# Mutating a minibinder against a bacterial thioredoxin family protein

The target is a thioredoxin family protein from bacteria.

Target sequence: MKKKLFLFALSLVASSAFAAVQNGEEAPDFTLMDTDGEEVSLSDFDGQYVVLEWLNHGCPFVKAHYNSGNMQSLQEEYTDQDVVWLSIVSSAPGKQGHDTAEGHQKTAKEKGSNATAILMDESGEVGQMYGAKTTPHMFIIDPEGVLIYQGGIDDSPRGDPAEANNYVSAALDASMAGEKVEQASTRPYGCSVKY

Starting minibinder, 87 residues: DDFNYYSFSKDDFEDVPYEIVDTIEEDGKEFVTIKIPKKVFEKFVKEMLGDPDATIEDFFKRLKNYFLEQKVEGDYVYLAVLKEEFQ

Predicted starting complex, target first:
């Protein structure tokens, strides 16, 4: 009995649409324009830790971290240790948090941001690729390009640094000491990203 | 005045069906009352706080200074927010 059928088992392997990044795997590369008109790619920073902060200054949860100085202190502490800090705006045109490059520069200066760069993701493609759901939503990539943390900035109910366990500092400090990140995934909280 | 400038705007409620049902003047500022189905607001609260066990009461306690008035009445939630943030 001879089946010549050429079985293309077209396995429709449903290429599962991966809606989010996976810890312990290579973080997806991207290229976005910064507020100085320069293209910035994640792969430009191979060999360094990278923090991605999803940002909307119109969001009360973001405002709490910037008005208290908590975010700026965190940014300064780790950029002083050669961490690259990228604040990403994925607000669509006409929505809260969207602005021109010049508008973002002025706001970053007024807020005293210590981020390495502010990146504009107006299409929302990078935010959706990472599964960014809230502002703030935090991701950490190690020097080998591996995603080691994703989630909220802290466990604070209102962004009070004195009452919070900061997940970003815990993950960076553990990884830089050659230790495992104990809480590598947490639930973020904040305003929805305005795709 | 303990009222917080960081009021929610209509963009924060974009995926939430709400109805403006009143305008209130208090201390020289105008507010609108938005009416939201309670079940819809329960889902919104859990998503905003990143906690599937979060309640409307948890939300009001965490954000009490962001609204002029907040209440649950029957199957609806009523929130008084600055009118200028809901233009």
């Amino acid at each position: 009995m001879k089946k010549k059928l050429f079985l293309f088992a077209l396995s429709l392997v449903a290429s599962s649409a991966f809606a989010a990044v996976q810890n312990g795997e290579e973080a997806p590369d991207f290229t976005l324009m910064d507020t100085d008109g320069e293209e910035v790619s994640l792969s430009d920073f191979d060999g360094q830790y990278v923090v991605l902060e999803w940002l909307n200054h119109g969001c009360p949860f973001v405002k709490a971290h910037y008005n208290s100085g908590n975010m700026q202190s965190l940014q300064e502490e780790y950029t002083d240790q050669d961490v690259v800090w990228l604040s990403i705006v994925s607000s669509a045109p006409g929505k809260q948090g969207h602005d021109t490059a010049e508008g973002h520069q002025k706001t970053a200066k007024e807020k005293g941001s210590n981020a390495t760069a502010i990146l504009m993701d107006e299409s929302g493609e990078v935010g959706q690729m990472y599964g960014a759901k809230t502002t703030p939503h935090m991701f950490i990539i190690d020097p080998e390009g591996v995603l080691i943390y994703q989630g909220g900035i802290d466990d604070s109910p209102r962004g009070d640094p004195a009452e919070a366990n900061n997940y970003v500092s815990a993950a960076l400090d553990a990884s830089m000491a050659g230790e495992k990140v104990e809480q590598a995934s947490t639930r973020p909280y904040g305003c929805s990203v305005k795709y | 005045d303990d009222f917080n400038y960081y009021s929610f705007s209509k963009d924060d409620f974009e995926d939430v069906p709400y109805e403006i049902v009143d305008t209130i003047e208090e201390d020289g500022k105008e507010f609108v009352t938005i009416k939201i189905p309670k079940k819809v607001f329960e889902k919104f609260v859990k998503e905003m706080l990143g906690d599937p066990d979060a309640t409307i009461e948890d939300f009001f306690k965490r954000l009490k200074n962001y609204f002029l008035e907040q209440k649950v009445e029957g199957d609806y939630v009523y929130l008084a927010v600055l009118k200028e943030e809901f233009q």

Every structure and binding outcome here comes from prediction, and none has been measured.

Round 1. The starting design is our first template, and the mutation is Y6D. Binder Y6 sits in a loop and just grazes target K63. Swap in Y6D and the binder is predicted to bind much like the template, so Y6 stays. The aspartate only brushes target Q96, which suggests that neither side chain does much work here.

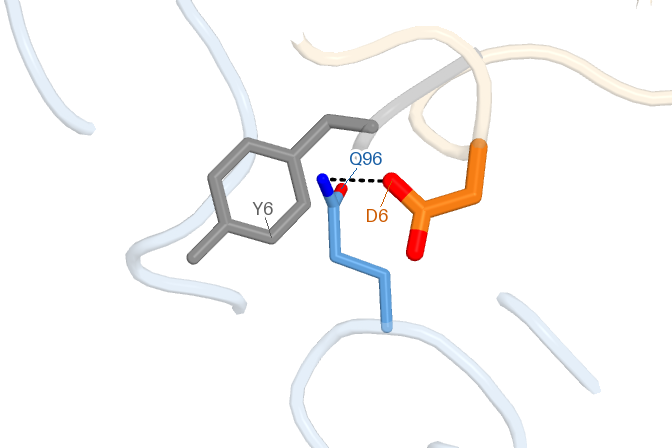
Y6D near target Q96, with the old binder laid onto the new pose, the old side chain in gray, the new one in orange and the target residue in blue. In every panel, a dashed line is a polar contact in that particular model; the text follows the consensus of the predictions, so the two can differ.

Round 2. S7A+G50R changes two binder loop residues: S7 lightly touches target P60, and G50 skims target R187, P188 and Y189. The predicted effect on binding is strongly detrimental, and the pair is dropped. The variant has no reliable placement on the target, so there are no new contacts to read. Arginine may crowd the site or be repelled by target R187, but S7A could share the blame.

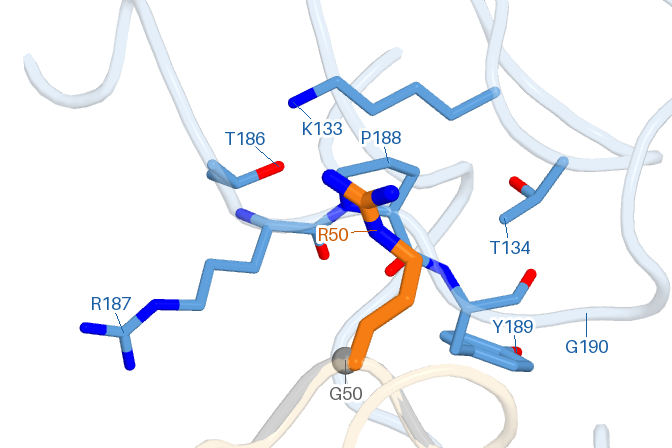
G50R laid onto the earlier design's pose, with target residues including R187, P188, Y189 and G190.

Round 3. In E14D+L49E, binder E14 is a loop residue at the edge of target K95, while L49, in helix 1, rests against target F61. The pair seems to hurt predicted binding, and the template stands. The modelled complex is uncertain. I suspect L49E, since a carboxylate is costly to bury against a phenyl ring, though the two mutations are not separated.

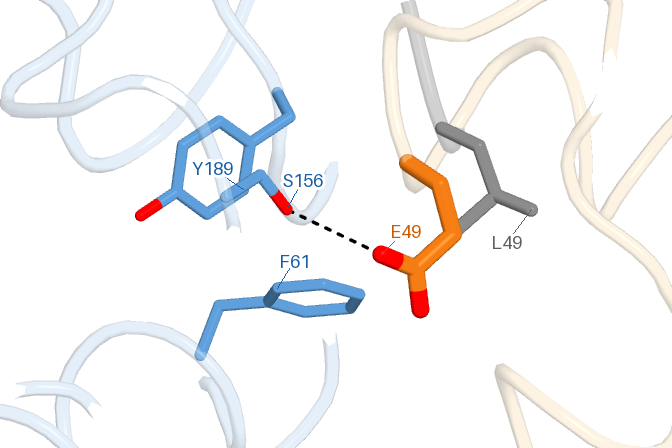
L49E with target F61, S156 and Y189.

Round 4. G50K+K64A alters the binder glycine beside target R187, P188 and Y189, along with K64 in helix 2, which has no lasting target contact. Once these are in the sequence, affinity is expected to be much lower, and neither is kept. Again no dependable binding mode emerges. Both variants with a long, positive side chain at position 50 fare badly, so the loop may need glycine's small size or backbone freedom, although each carries a second mutation.

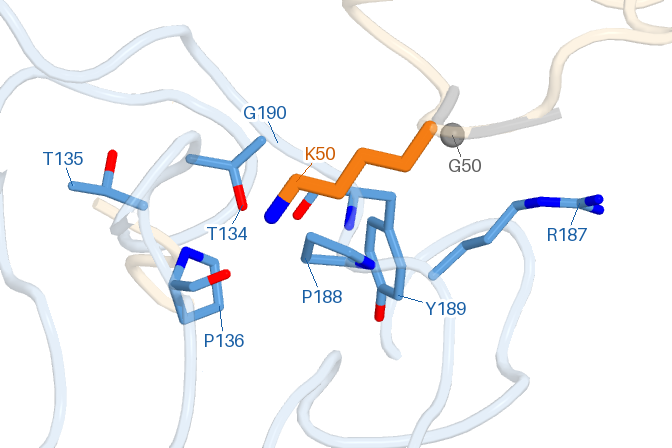
G50K laid onto the earlier design's pose, with target residues including T134, R187, P188 and Y189.

Round 5. L49F+P52E replaces the binder leucine on target F61 and a loop proline that leans on target R187. Swap in this pair and the design ends up a stronger predicted binder, becoming the new template. F49 keeps the contact with F61 and also reaches target P157 and R158, while E52 forms a salt bridge with R187. Elsewhere, the backbone of binder S7 gains a hydrogen bond to target Q96, and binder L63 comes off F61. A broader nonpolar surface and a complementary charge are both plausible gains, and we cannot divide the credit.

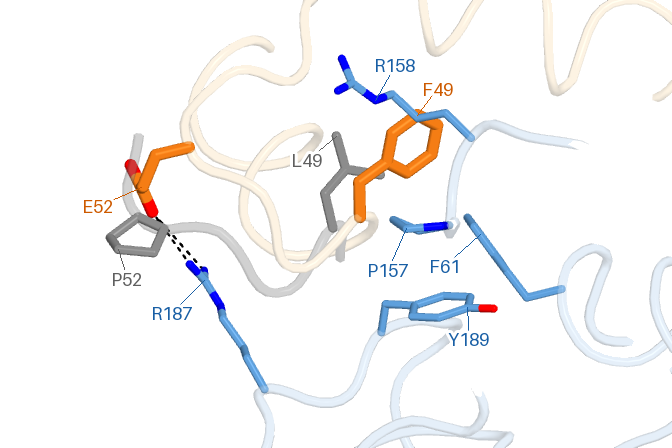
L49F+P52E with target F61, P157, R158, R187 and Y189.

Round 6. Next is S7D+F49Y. Binder S7 hydrogen-bonds to the backbone of target G58 and, through its own backbone, to target Q96; F49 lies against target F61, P157 and R158. The computed effect on binding is severely detrimental, so the template is unchanged. The variant cannot be placed with confidence. Aspartate cannot donate a hydrogen bond as the serine hydroxyl can, and tyrosine brings a polar group to a largely nonpolar contact, so either might be responsible.

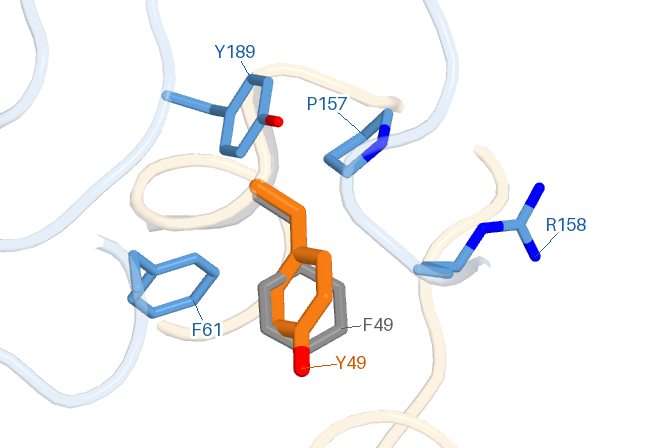
F49Y with target F61, P157, R158 and Y189.

Round 7. F49Y+D53Q pairs the same change to the ring on target F61 with one at binder D53, a loop residue just within reach of target R158. This seems to hurt predicted binding a great deal, and it is discarded. Yet Y49 keeps the phenylalanine's partners, and the Q53 backbone hydrogen-bonds to R158. Binder D12 and R62 gain hydrogen bonds to target Q96 and the target G159 backbone, respectively, while binder S7 loses its bond to Q96. These contacts do not explain so large a drop. F49Y is common to this round and the previous one, so a poorly accommodated hydroxyl is my guess.

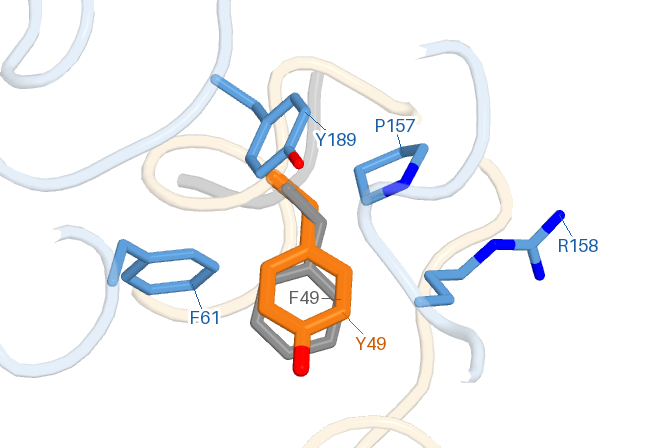
F49Y shown beside target F61, P157, R158 and Y189.

Round 8. D12L+F49V replaces a binder loop aspartate, salt-bridged to target K194, and the ring that covers target F61, P157 and R158. Once both are in, affinity is predicted to be far lower, and we keep the template. There is no trustworthy complex to inspect. Leucine cannot pair with lysine's charge, and valine is probably too short to span the patch, besides being a poorer helix former.

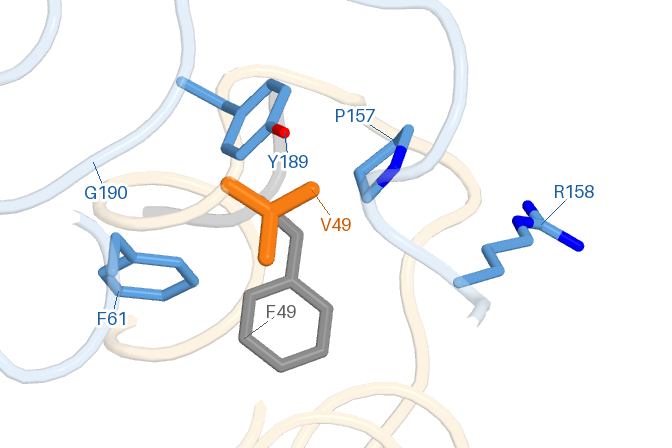
F49V with target F61, P157, R158, Y189 and G190.

Round 9. S7H+D12Q changes the binder serine bonded to target G58 and Q96, and the aspartate paired with target K194. Swap these in and the design ends up a weaker predicted binder, so they are left behind. H7 merely grazes G58, whereas Q12 hydrogen-bonds to Q96 and K194 and touches target C191. Binder D11 also gains hydrogen bonds with Q96 and K194, and binder E14 a salt bridge with target K95. The additions apparently fail to offset the lost serine bonds, the lost charge at position 12, or both.

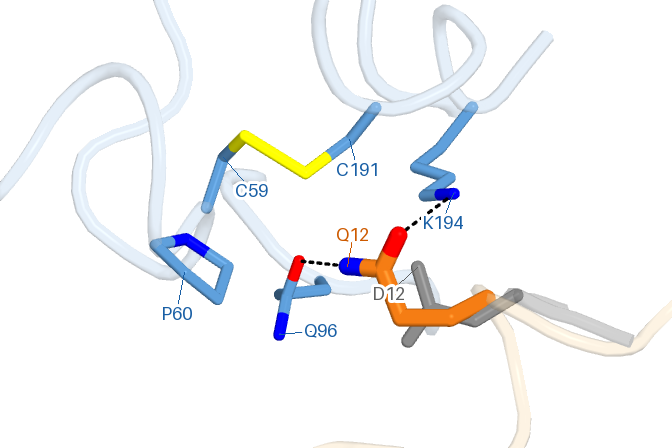
D12Q with target C59, P60, Q96, C191 and K194.

Round 10. M48I+Y66L involves both binder helices. M48 in helix 1 packs against target F61 and makes a backbone-to-backbone hydrogen bond with target G190, while Y66 in helix 2 lies on target P60. The effect on modelled binding is strongly detrimental, and the pair is rejected. No convincing arrangement is found. Branched isoleucine may not fit where flexible methionine does, and leucine lacks the aromatic face that suits a proline ring; either could account for the loss.

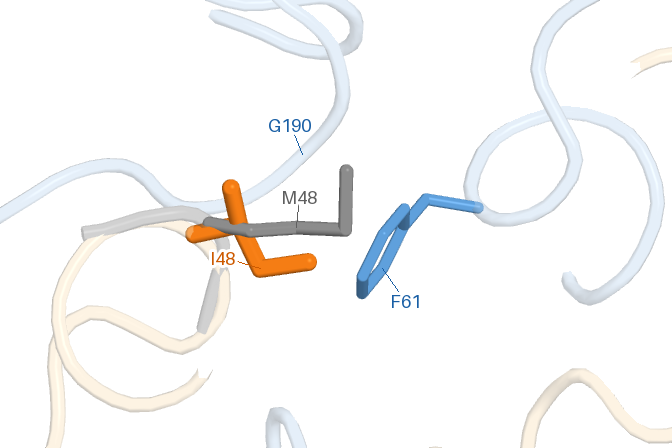
M48I with target F61 and G190.

Round 11. D12E+R62Q lengthens the binder acid facing target K194 and replaces a helix 2 arginine in loose contact with target P60, F61, A64, P157 and R158. The pair seems not to matter for predicted binding and is not carried forward. E12 keeps the salt bridge and touches target C191, and Q62 settles against R158. Binder D11 gains a hydrogen bond to the target Q96 backbone and E14 a salt bridge to target K95, while binder S7 loses its bond to Q96. Set beside the leucine and glutamine variants, this hints that charge matters more than length at position 12.

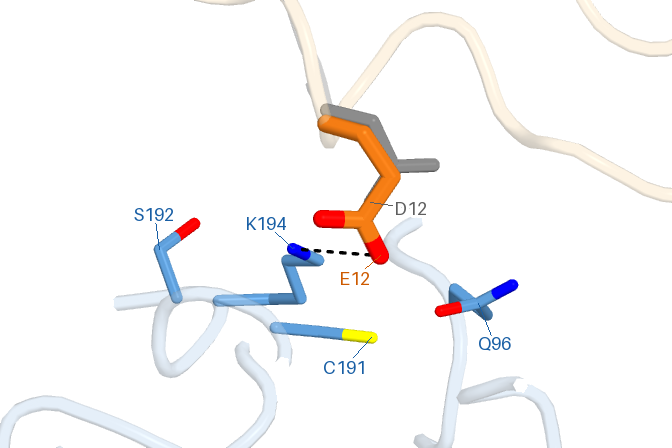
D12E with target Q96, C191, S192 and K194.

Round 12. N4D changes a binder loop asparagine that makes only glancing contact with target K63. Once N4D is in the sequence, affinity is predicted to be much higher, and this becomes the template. D4 forms a salt bridge with K63. As a lone mutation it takes the credit, probably because it adds a complementary charge while keeping nearly the same shape.

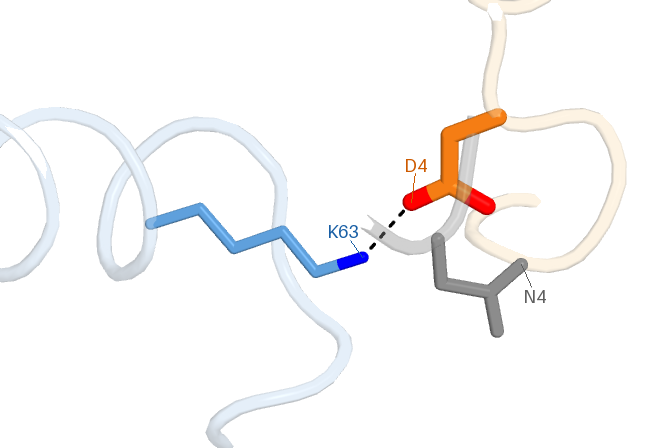
N4D with target K63.

Round 13. D4L+E47S replaces that partner of target K63, together with binder E47 in helix 1, which scarcely reaches target R187. Swap in these two and the design ends up a far weaker predicted binder, so the template holds. L4 has no persistent target contact, S47 remains marginal to R187, and binder S7 loses a hydrogen bond to K63. The missing salt bridge is the likeliest cause, although removing an acid near R187 may contribute.

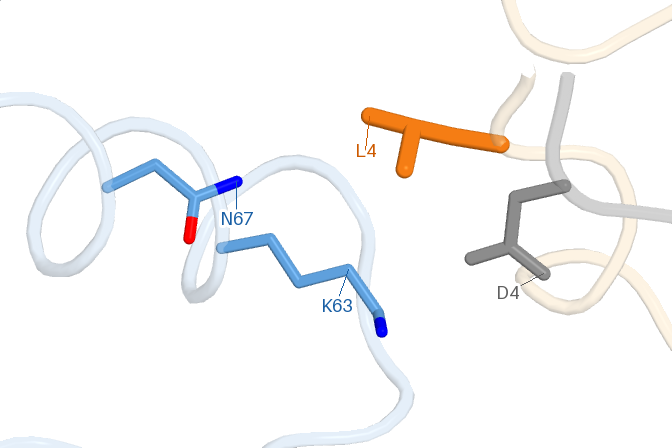
D4L with target K63 and N67.

Round 14. D4E adds one methylene to the binder aspartate paired with target K63. Its predicted effect on binding is strongly detrimental, and D4 stays. The glutamate only brushes K63, and binder S7 no longer packs against target P60. Charge alone appears insufficient here: the salt bridge seems to need aspartate's shorter reach, whereas position 12 makes its bridge with either acid.

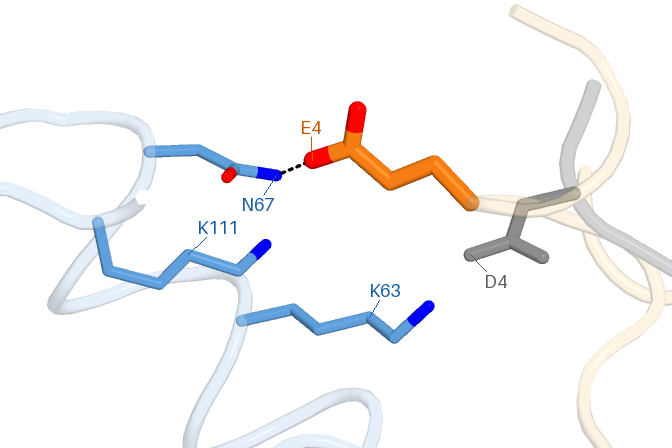
D4E with target K63, N67 and K111, the old binder laid onto the new pose.

Round 15. A54I enlarges a binder loop alanine that lightly touches target R158. It seems to hurt predicted binding and is not kept. I54 does pack against R158, so the contacts offer no clear explanation. Perhaps the branched side chain strains the loop or restricts the arginine.

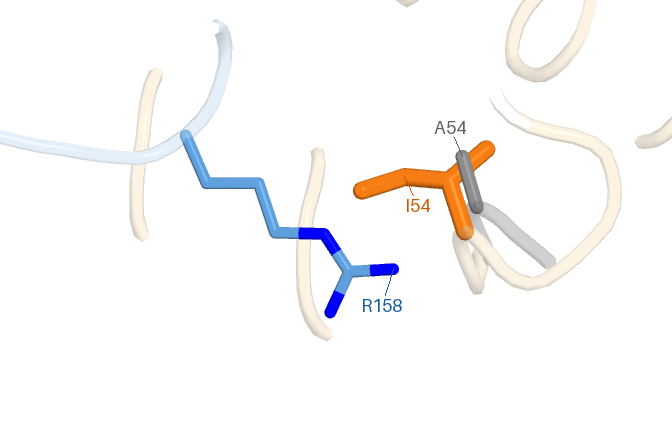
A54I with target R158.

Round 16. In S7G+V32L, the binder serine hydrogen-bonds to target K63 and the G58 backbone, touches target P60, and uses its own backbone to bond to target Q96. Binder V32, in strand 2, has no regular target contact. Once both mutations are in, affinity is expected to be higher, and the variant becomes the template. G7 retains the bond to Q96, the backbone of binder Y6 now bonds there too, and binder L63 moves from target P60 to F61. Glycine may let the loop settle against Q96, but L32 could also help through the binder's own packing.

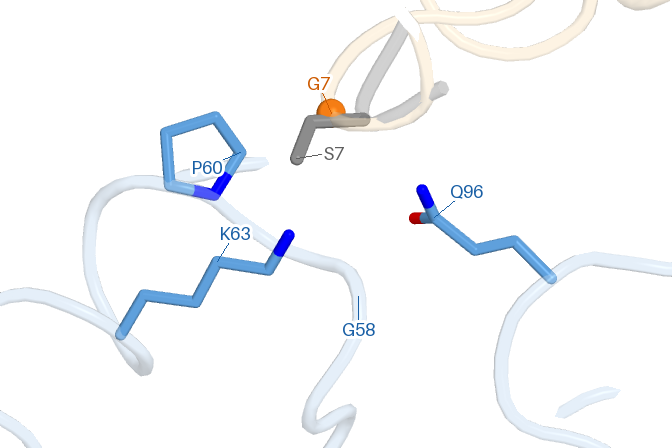
S7G with target G58, P60, K63 and Q96.

Round 17. K35R+K43E changes binder lysines in strand 2 and helix 1, neither in steady contact with the target. Swap these in and the binder is predicted to bind about as well as the template, which is retained. Neither new side chain engages the target. Binder E47 gains a salt bridge with target R187, without evident benefit.

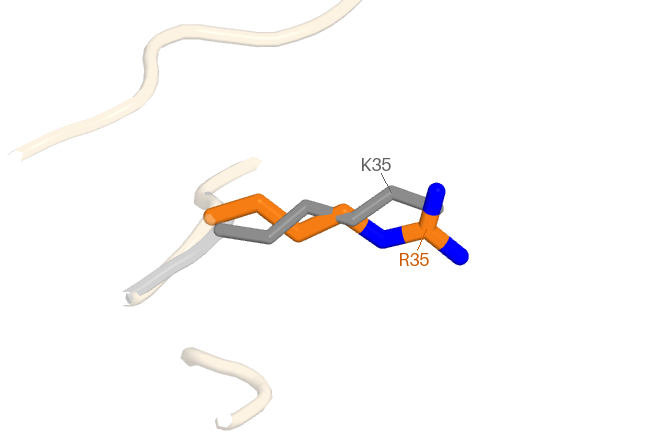
K35R, with no target residue close enough to be drawn.

The best design is the template from round 16, carrying N4D+S7G+V32L+L49F+P52E. It is predicted to bind far better than the starting design, and its interface is modelled with confidence.

Final sequence: DDFDYYGFSKDDFEDVPYEIVDTIEEDGKEFLTIKIPKKVFEKFVKEMFGDEDATIEDFFKRLKNYFLEQKVEGDYVYLAVLKEEFQ

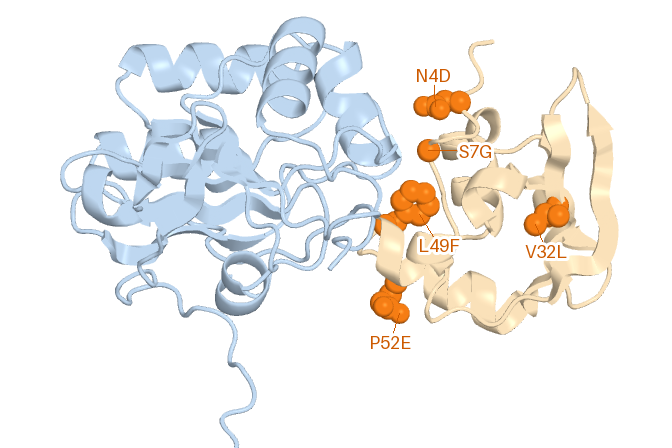
The whole final complex, with the target in pale blue, the binder in pale orange and the side chains that differ from the start as orange spheres.

For this target, the predictions favor a nonpolar center flanked by acids. Binder F8 and Y66 cover target P60, while M48, F49 and L63 gather around target F61, with F49 extending to target P157 and R158. Phenylalanine is the favored residue at position 49. Variants with glutamate, valine or tyrosine there all lose ground, as does M48I+Y66L, though each of these comparisons involves two mutations.

Around that center, binder D4 pairs with target K63, D12 with K194, E14 with K95, D51 and D58 with R158, and E52 with R187. The clearest preference is for aspartate specifically at position 4, while position 12 appears to accept either acid. Backbone hydrogen bonds tie binder Y6 and G7 to target Q96, and binder M48 to target G190. The predictions also lean toward small residues in the binder loops: glycine at 7 and 50, and alanine at 54. They argue against removing the charge at 4 or 12, placing a long basic side chain at 50, or adding branched bulk at 54, even when that creates a new contact.